Researcher: A lysine on a target loop sits among the starting minibinder's acidic and oily side chains. The target is an FHA domain-containing protein from Thermoleophilia bacterium.

Target: MHCTNCGHQNTEDANYCAKCGSYLVAESHTGTIAMPLPGVGRDPESHVPVEPSGGQGAALVIRSGGGRAGERFRINDKTTIGRSPSSDVFLDDITVSREHAVVYNDASSVRVEDRASLNGTFVNHERVEKCTLVHGDEIQIGKYKLTYLED

Starting binder: PPYEEVMAFLVVEDGRFFILLVDPNDRETTVAEGKYTEANRAELKALLRAAAKAEGGVDIKPMNDNFLTFRRPPQ

Here is the predicted structure of the unmutated complex.
Amino acid sequence: MHCTNCGHQNTEDANYCAKCGSYLVAESHTGTIAMPLPGVGRDPESHVPVEPSGGQGAALVIRSGGGRAGERFRINDKTTIGRSPSSDVFLDDITVSREHAVVYNDASSVRVEDRASLNGTFVNHERVEKCTLVHGDEIQIGKYKLTYLED
Amino acid sequence: PPYEEVMAFLVVEDGRFFILLVDPNDRETTVAEGKYTEANRAELKALLRAAAKAEGGVDIKPMNDNFLTFRRPPQ
């Protein structure tokens, strides 16, 4: 499958281009992001890690920046984003503040909060201080563009 | 030729400012730098916009005081 933005050859299972992070045409692989196939078979009583809340859960995926398109970060109760090496989502570029933003995942919602960053945090092209995230939201932090995904 | 979108940032680090352009291929270019003071913040915001214009930028879109995008012919 070729990326329509940059021409890079991606696997048929790819949902996003490994080179530029652009969303690939989904018609070929809707609903299949499986690197590993479910190895547990179809037994309804099989109860491996795949059972409970289902697939990936809440995640951030880098779409572009630093040559890191496709990198995926699971969002836990508190997920830090910044240029600091201690950040959970470590974005090593001077356009990103050391402690740029935090994503909180509680029982009712996932939200991003800007931490007084120099260049701002943007959700769907709008500057935000705090914003509840929904599946498919695009997040801009410095030069990095990310997508928030839920399974 | 199709236009490309460029990000332009005013970054402050260790008392210095940098105006950076980031093209669609993730190439960063410093087009201005110097000493940063709070007194020159407004001039630096104007310099950020001027840098976009000097690059032949059109459709200049301010994202905040330190970040804008613009379009230009591919380099």
């Amino acid at each position: 499958m070729h990326c329509t933005n940059c021409g890079h050859q991606n696997t048929e299972d790819a949902n996003y281009c490994a080179k530029c992070g652009s969303y690939l045409v989904a018609e070929s692989h809707t609903g299949t992001i499986a690197m590993p196939l479910p190895g547990v078979g179809r037994d309804p009583e099989s109860h491996v890690p795949v059972e409970p809340s289902g697939g990936q859960g809440a995640a951030l995926v880098i779409r572009s920046g630093g040559g890191r398109a496709g990198e995926r970060f699971r969002i836990n109760d508190k997920t830090t984003i910044g240029r600091s090496p201690s950040s959970d989502v470590f974005l090593d570029d001077i356009t990103v503040s050391r402690e740029h933003a935090v994503v909180y995942n509680d029982a009712s919602s996932v939200r991003v909060e800007d931490r007084a960053s120099l260049n701002g945090t943007f959700v769907n092209h709008e500057r935000v201080e705090k914003c509840t995230l929904v599946h498919g939201d695009e997040i801009q932090i410095g030069k990095y563009k990310l997508t928030y995904l839920e399974d | 030729p199709p236009y490309e979108e460029v990000m332009a940032f005013l970054v402050v680090e260790d008392g210095r400012f940098f105006i950076l352009l980031v093209d669609p291929n993730d190439r960063e270019t410093t087009v201005a730098e110097g000493k940063y003071t709070e007194a020159n913040r407004a001039e630096l915001k104007a310099l950020l916009r001027a840098a976009a214009k000097a690059e032949g930028g059109v459709d200049i879109k301010p994202m905040n005081d330190n970040f804008l995008t613009f379009r230009r012919p591919p380099q």

Modeller: That lysine is K143. Every structure and binding effect here comes from computation, not measurement.

Researcher: The first candidate swaps F to S at position 9 and E to D at position 28. Binder F9 rests against target T95, N119, G142 and K143, while E28 forms a salt bridge with K143 near the like-charged target D93. Does it gain or lose affinity?

Modeller: It loses a great deal of predicted affinity, with no reliable placement on the target. Serine probably leaves the ring's space empty, and the shorter aspartate may struggle to reach K143.

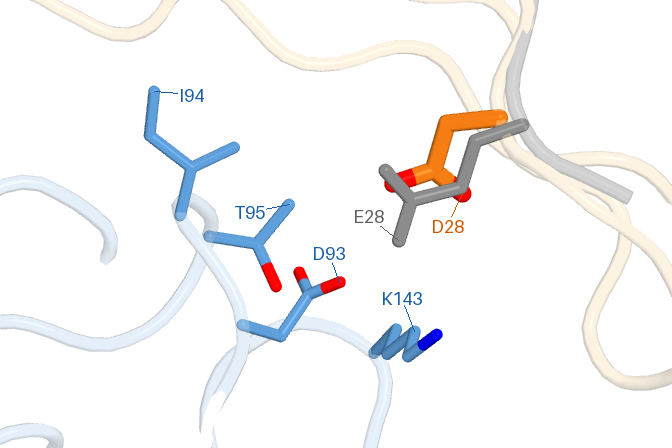
E to D at position 28 near target D93 and K143, with the old side chain gray, the new one orange and target residues blue. Each close-up shows one of several predicted models, with close polar atoms joined by dashes; the text counts only contacts that most of the models share.

Researcher: Take E to W at position 5, L to R at position 10 and F to Y at position 67. E5 grazes target K145, L10 brushes L118 and N119, and F67 lies against F122 and Q140. Is this likely to be stickier?

Modeller: No, it is predicted to be far less sticky, and its docking is uncertain. Arginine puts a charge in an oily position and tyrosine adds a hydroxyl at the interface; either might interfere.

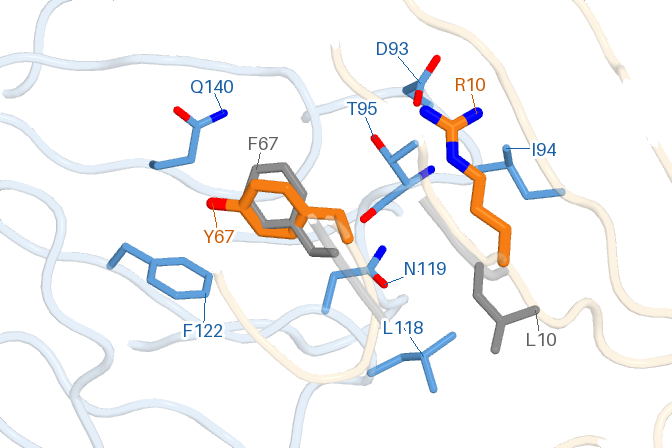
F to Y at position 67 and L to R at position 10, with target L118, N119, F122 and Q140.

Researcher: Consider F to Y at position 9, in the patch around target G142, with E to I at position 13, which salt-bridges target R83. Is that a gain-of-binding variant?

Modeller: No, modelled binding falls sharply, and no trustworthy pose emerges. Isoleucine cannot pair with R83, and the patch may lack room for a hydroxyl.

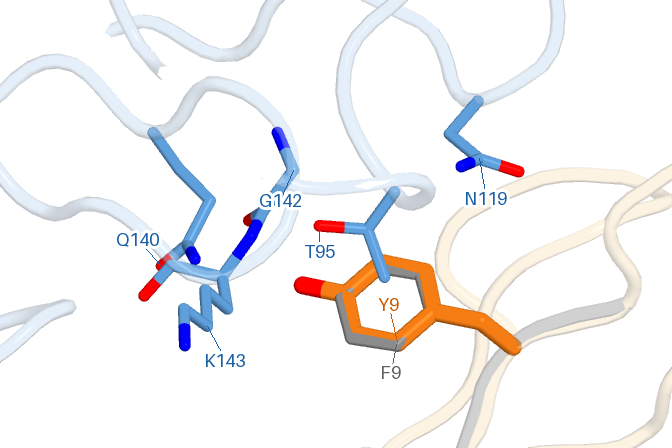
F to Y at position 9, with target T95, N119, G142 and K143.

Researcher: Now V to N at position 22, E to W at position 28 and N to D at position 64. V22 and E28 meet target K143; N64 touches N119 and F122 and hydrogen-bonds to the N119 backbone. Does binding get worse or better?

Modeller: Much worse, by prediction, with no settled arrangement. K143 would lose both an oily neighbor and a countercharge, and aspartate lacks asparagine's hydrogen-bond donor. Their shares can't be separated.

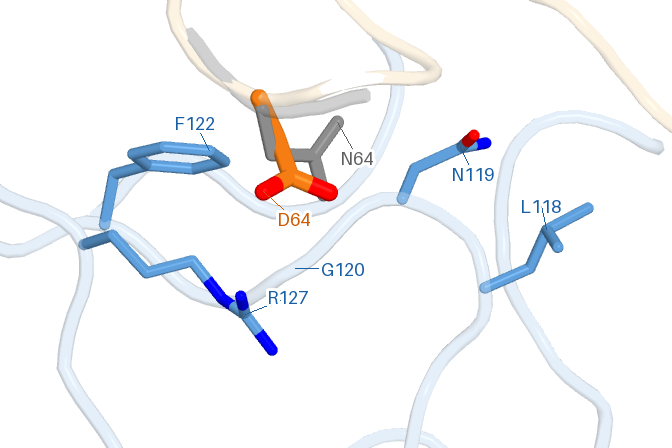
N to D at position 64, with target L118, N119 and F122.

Researcher: Do E to P at position 5 and M to W at position 63 improve affinity? E5 only skims target K145, while M63 leans on F122 and H125.

Modeller: Yes, predicted affinity improves, and this becomes the running best. W63 keeps both partners and also reaches target Q140, while P5 makes no lasting contact. The broad indole plausibly covers this aromatic surface better, though proline could contribute by stiffening the chain.

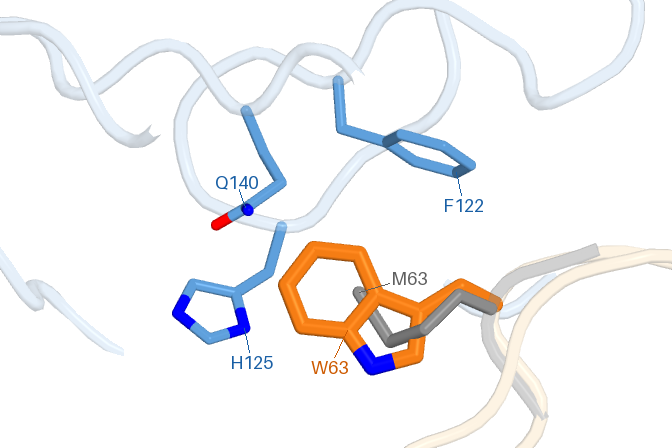
M to W at position 63, with target F122, H125 and Q140.

Researcher: Another candidate has F to L at position 9, V to S at position 12 and F to R at position 67. F9 covers the target's G142 patch, V12 touches L118, and F67 meets F122 and Q140. Would it improve our hit?

Modeller: No, the prediction is a large setback, without a dependable pose. Two flat rings and a small oily contact go together, so lost hydrophobic packing is a reasonable guess.

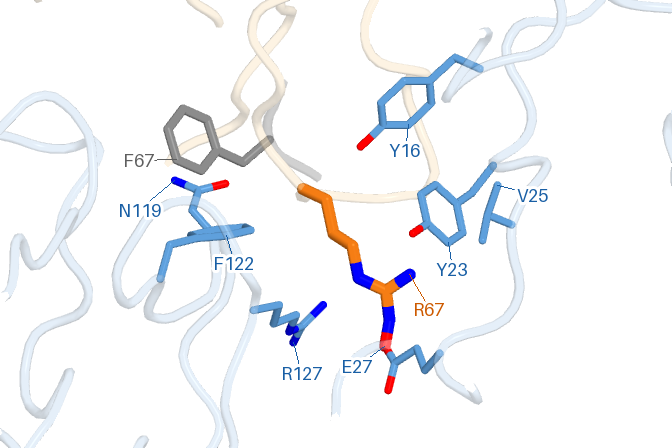
F to R at position 67, with target residues including N119, F122 and R127.

Researcher: Try F to Q at position 9, R to E at position 49 and W to I at position 63. F9 sits by target T95 and G142, R49 is on a helix with no regular target contact, and W63 spans F122, H125 and Q140. Does affinity rise or fall?

Modeller: Computed affinity falls steeply, and the binder can't be placed with confidence. Polar glutamine and compact isoleucine probably replace the rings poorly; the charge reversal might also disturb the helix.

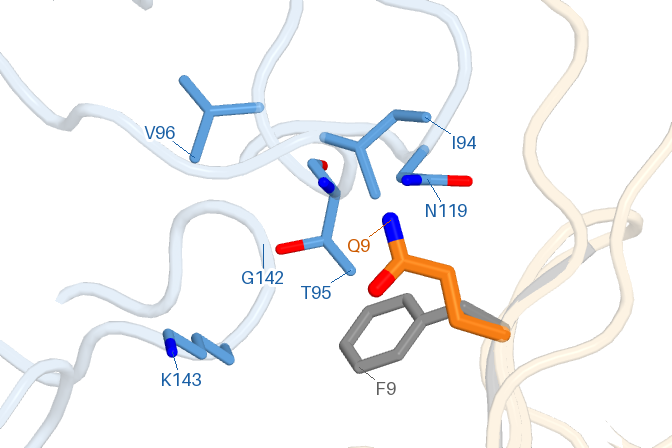
F to Q at position 9, with target T95, N119, G142 and K143.

Researcher: What about E to H at position 28 and L to I at position 68? E28 pairs with target K143 beside D93, and L68 has no consistent target partner. Likely stickier?

Modeller: No, less sticky in the prediction. H28 hydrogen-bonds to D93 and rests on K143, while I68 still makes no steady contact. The binder shifts, and its D26 leaves target G65. Trading a salt bridge for relief from repulsion could go either way, so the contacts don't settle the cause.

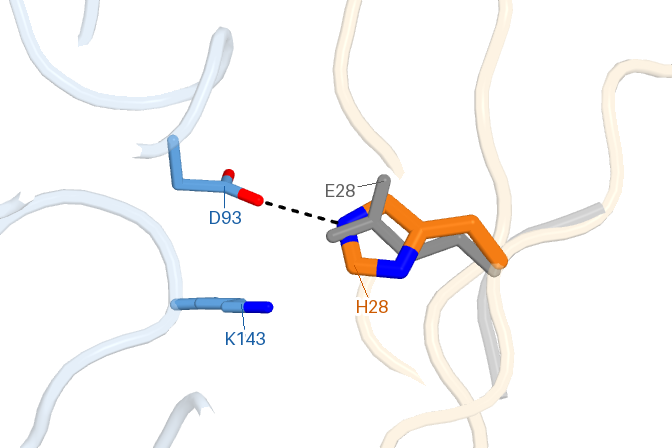
E to H at position 28, with target D93 and K143.

Researcher: Combine E to H at position 28 with N to S at position 64 and N to F at position 66. E28 sits by target D93 and K143. N64 touches F122 and hydrogen-bonds to the N119 backbone; N66 touches L118 and bonds to its backbone. Does this count as a gain of binding?

Modeller: Yes, it gains predicted binding, and all three swaps join the running best. H28 again engages D93 and K143, and binder D26 again leaves G65 as the pose moves. S64 preserves asparagine's contacts. F66 gives up the hydrogen bond but lays an oily ring against L118, which may be the better match. Since H28 also appears in the previous, weaker candidate, its own effect is unclear.

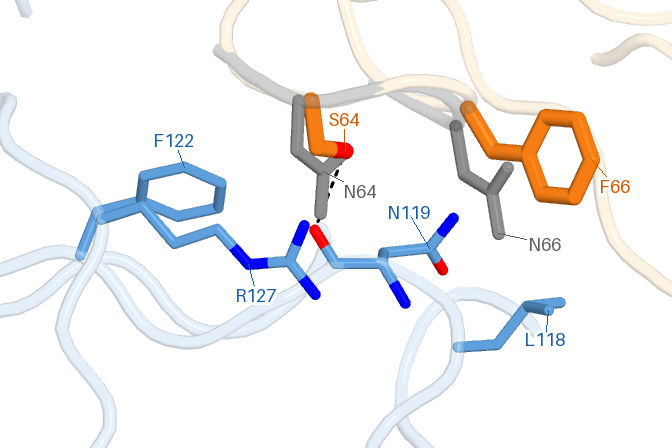
N to S at position 64 and N to F at position 66, with target L118, N119 and F122.

Researcher: Here are P to K at position 1, E to D at position 13 and F to L at position 67. P1 stays clear of the target, E13 now just grazes R83 and I94, and F67 contacts F122 and Q140. Worse or better?

Modeller: Far worse, as modelled. The pose moves, D13 salt-bridges R83 and touches I94, binder H28 gains a hydrogen bond to K143, and K1 stays unengaged. But L67 keeps only F122. The new polar contacts apparently don't compensate, perhaps because leucine covers less than the ring.

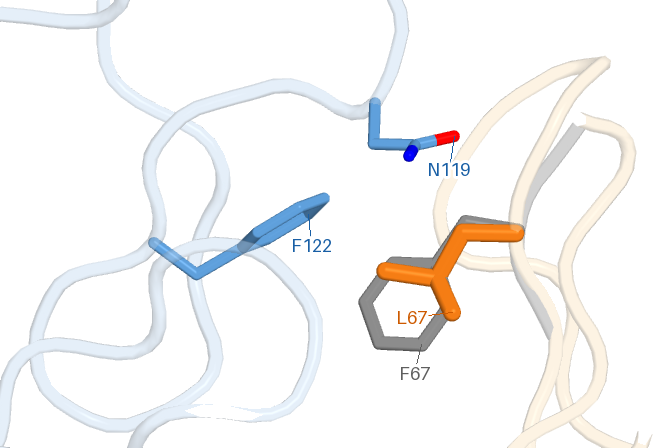
F to L at position 67, with target N119 and F122.

Researcher: Is affinity improved by D to L at position 59, F to M at position 66 and F to Y at position 67? D59 has no stable target contact, F66 lies on L118, and F67 on F122 and Q140.

Modeller: No, expected affinity drops heavily. M66 and Y67 keep those partners and L59 gains none, but the binder repositions: W63 loses Q140, and S64 its bond to N119. Changing the rings may unsettle their neighbors.

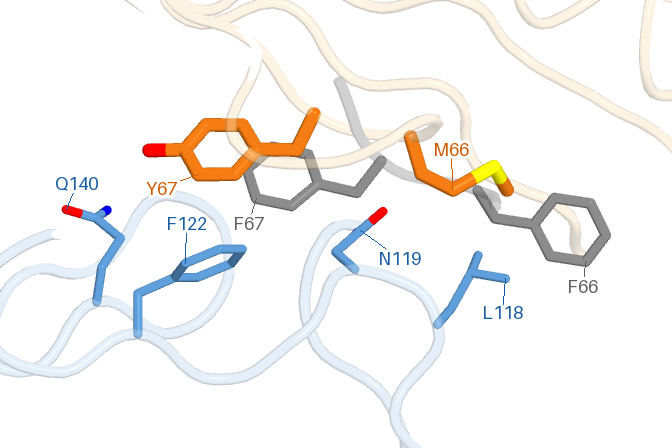
F to Y at position 67 and F to M at position 66, with target L118, F122 and Q140.

Researcher: Take F to Y at position 9, L to F at position 20 and F to E at position 67. F9 occupies the target's G142 patch, L20 brushes I94, and F67 rests by F122. Would this beat the running best?

Modeller: No, it's a major predicted setback, with no credible docking. Glutamate puts a charge against an aromatic surface, and the larger residues at 9 and 20 may cause crowding.

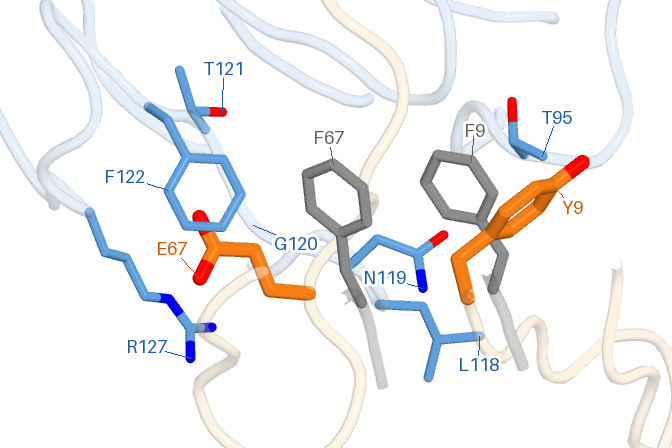
F to Y at position 9 and F to E at position 67, with target T95, N119 and F122.

Researcher: Now M to K at position 7, F to M at position 9 and F to L at position 67. M7 and F9 both touch target K143, and F67 meets F122 and Q140. Is affinity gained or lost?

Modeller: Much is lost in the prediction, and the pose is unresolved. Lysine could repel K143, and oiliness alone may not substitute for the rings' shape.

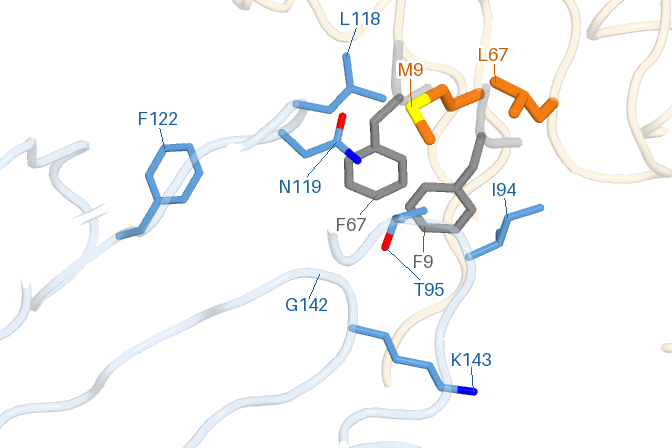
F to M at position 9 and F to L at position 67, with target T95, F122, G142 and K143.

Researcher: Suppose M to E at position 7, which leans on target K143, and W to F at position 63, which covers F122, H125 and Q140. Is the binder stickier?

Modeller: No, it's expected to be much less sticky. In a shifted pose, E7 hydrogen-bonds to Q140 and salt-bridges target K145, and binder H28 bonds to K143. However, position 7 leaves K143 and F63 falls short of Q140. The lost packing may outweigh the added polar links.

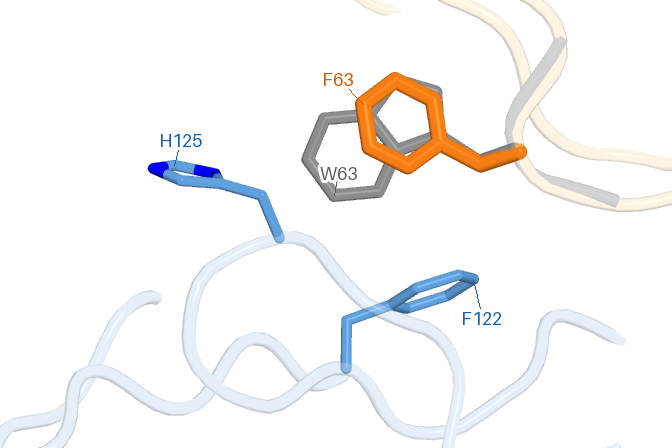
W to F at position 63, with target F122 and H125.

Researcher: Is P to F at position 1 with F to Y at position 67 a gain-of-binding variant? P1 has no target partner; F67 has F122 and Q140.

Modeller: No, computed binding weakens greatly. F1 makes no steady contact, the binder moves, and both Y67 and W63 lose Q140. Every candidate with Y67 fares badly, which suggests the hydroxyl fits poorly, though it never appears alone.

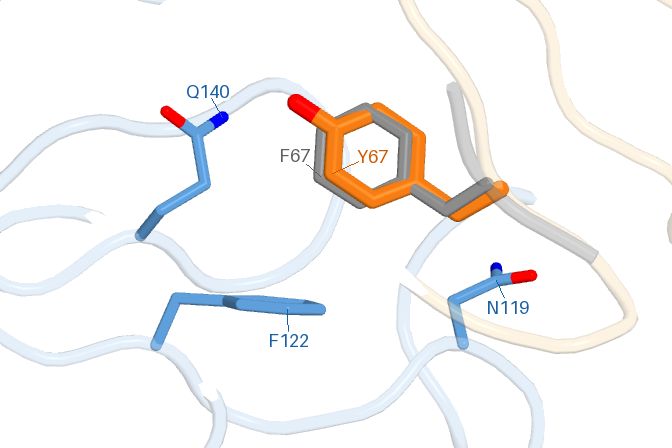
F to Y at position 67, with target N119, F122 and Q140.

Researcher: Consider M to I at position 7, H to K at position 28 and F to N at position 66. M7 touches target K143, H28 engages D93 and K143, and F66 rests on L118. Does binding worsen or improve?

Modeller: It's predicted to worsen badly, leaving no convincing pose. Lysine might suit D93 but repel K143, and branched isoleucine may not match methionine's reach. N66 docks in earlier designs, so it is unlikely to be the whole explanation.

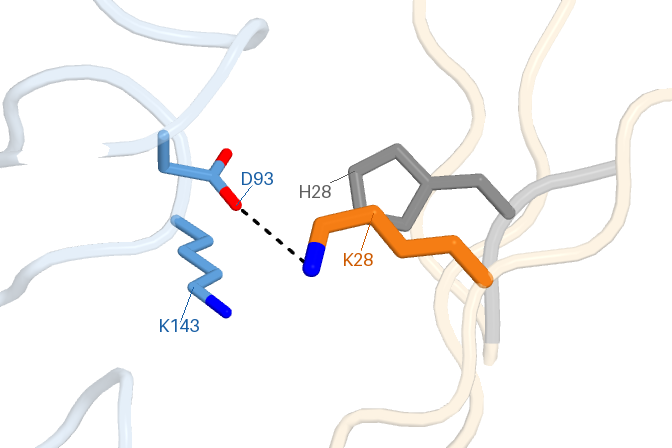
H to K at position 28, with target D93 and K143.

Researcher: Do V to I at position 12 and S to F at position 64 raise affinity? V12 touches target L118, while S64 touches F122 and bonds to the N119 backbone.

Modeller: No, modelled affinity drops a long way. I12 keeps L118, but F64 finds no lasting partner. The pose changes: binder D26 regains G65, while F9 loses K143 and F67 loses Q140. Phenylalanine's side chain cannot make serine's hydrogen bond and is probably too bulky here.

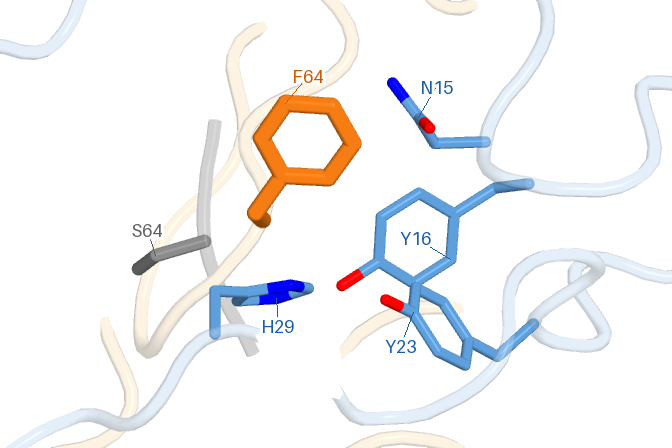
S to F at position 64, with target N15, Y16, Y23 and H29.

Researcher: Which design is best overall, and what does this target want?

Modeller: The best carries P5, H28, W63, S64 and F66. It is predicted to bind far better than the start, with a confidently modelled interface.

Best binder: PPYEPVMAFLVVEDGRFFILLVDPNDRHTTVAEGKYTEANRAELKALLRAAAKAEGGVDIKPWSDFFLTFRRPPQ

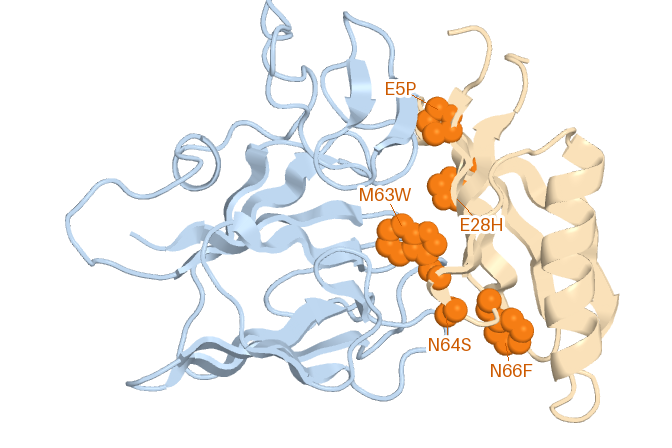
The final complex, target pale blue and binder pale orange, with side chains that differ from the start as orange spheres.

Modeller: Because the swaps come in groups, each preference is an inference. The predictions favor phenylalanine at binder position 9, against target T95, N119, G142 and K143, and at 67, against F122 and Q140. Every candidate replacing either does far worse, even with tyrosine. They also favor a broad tryptophan at 63 over F122, H125 and Q140, a small polar residue at 64 for the N119 backbone, and oily side chains at 12 and 66 against L118, with V11 on I94 and T95.

Around target K143, the favored arrangement is packing from binder M7 and V22, a salt bridge from D26, and H28 bonding to nearby D93. The predictions argue against positive charge beside K143, bulk at 64, and trading away packing for extra salt bridges.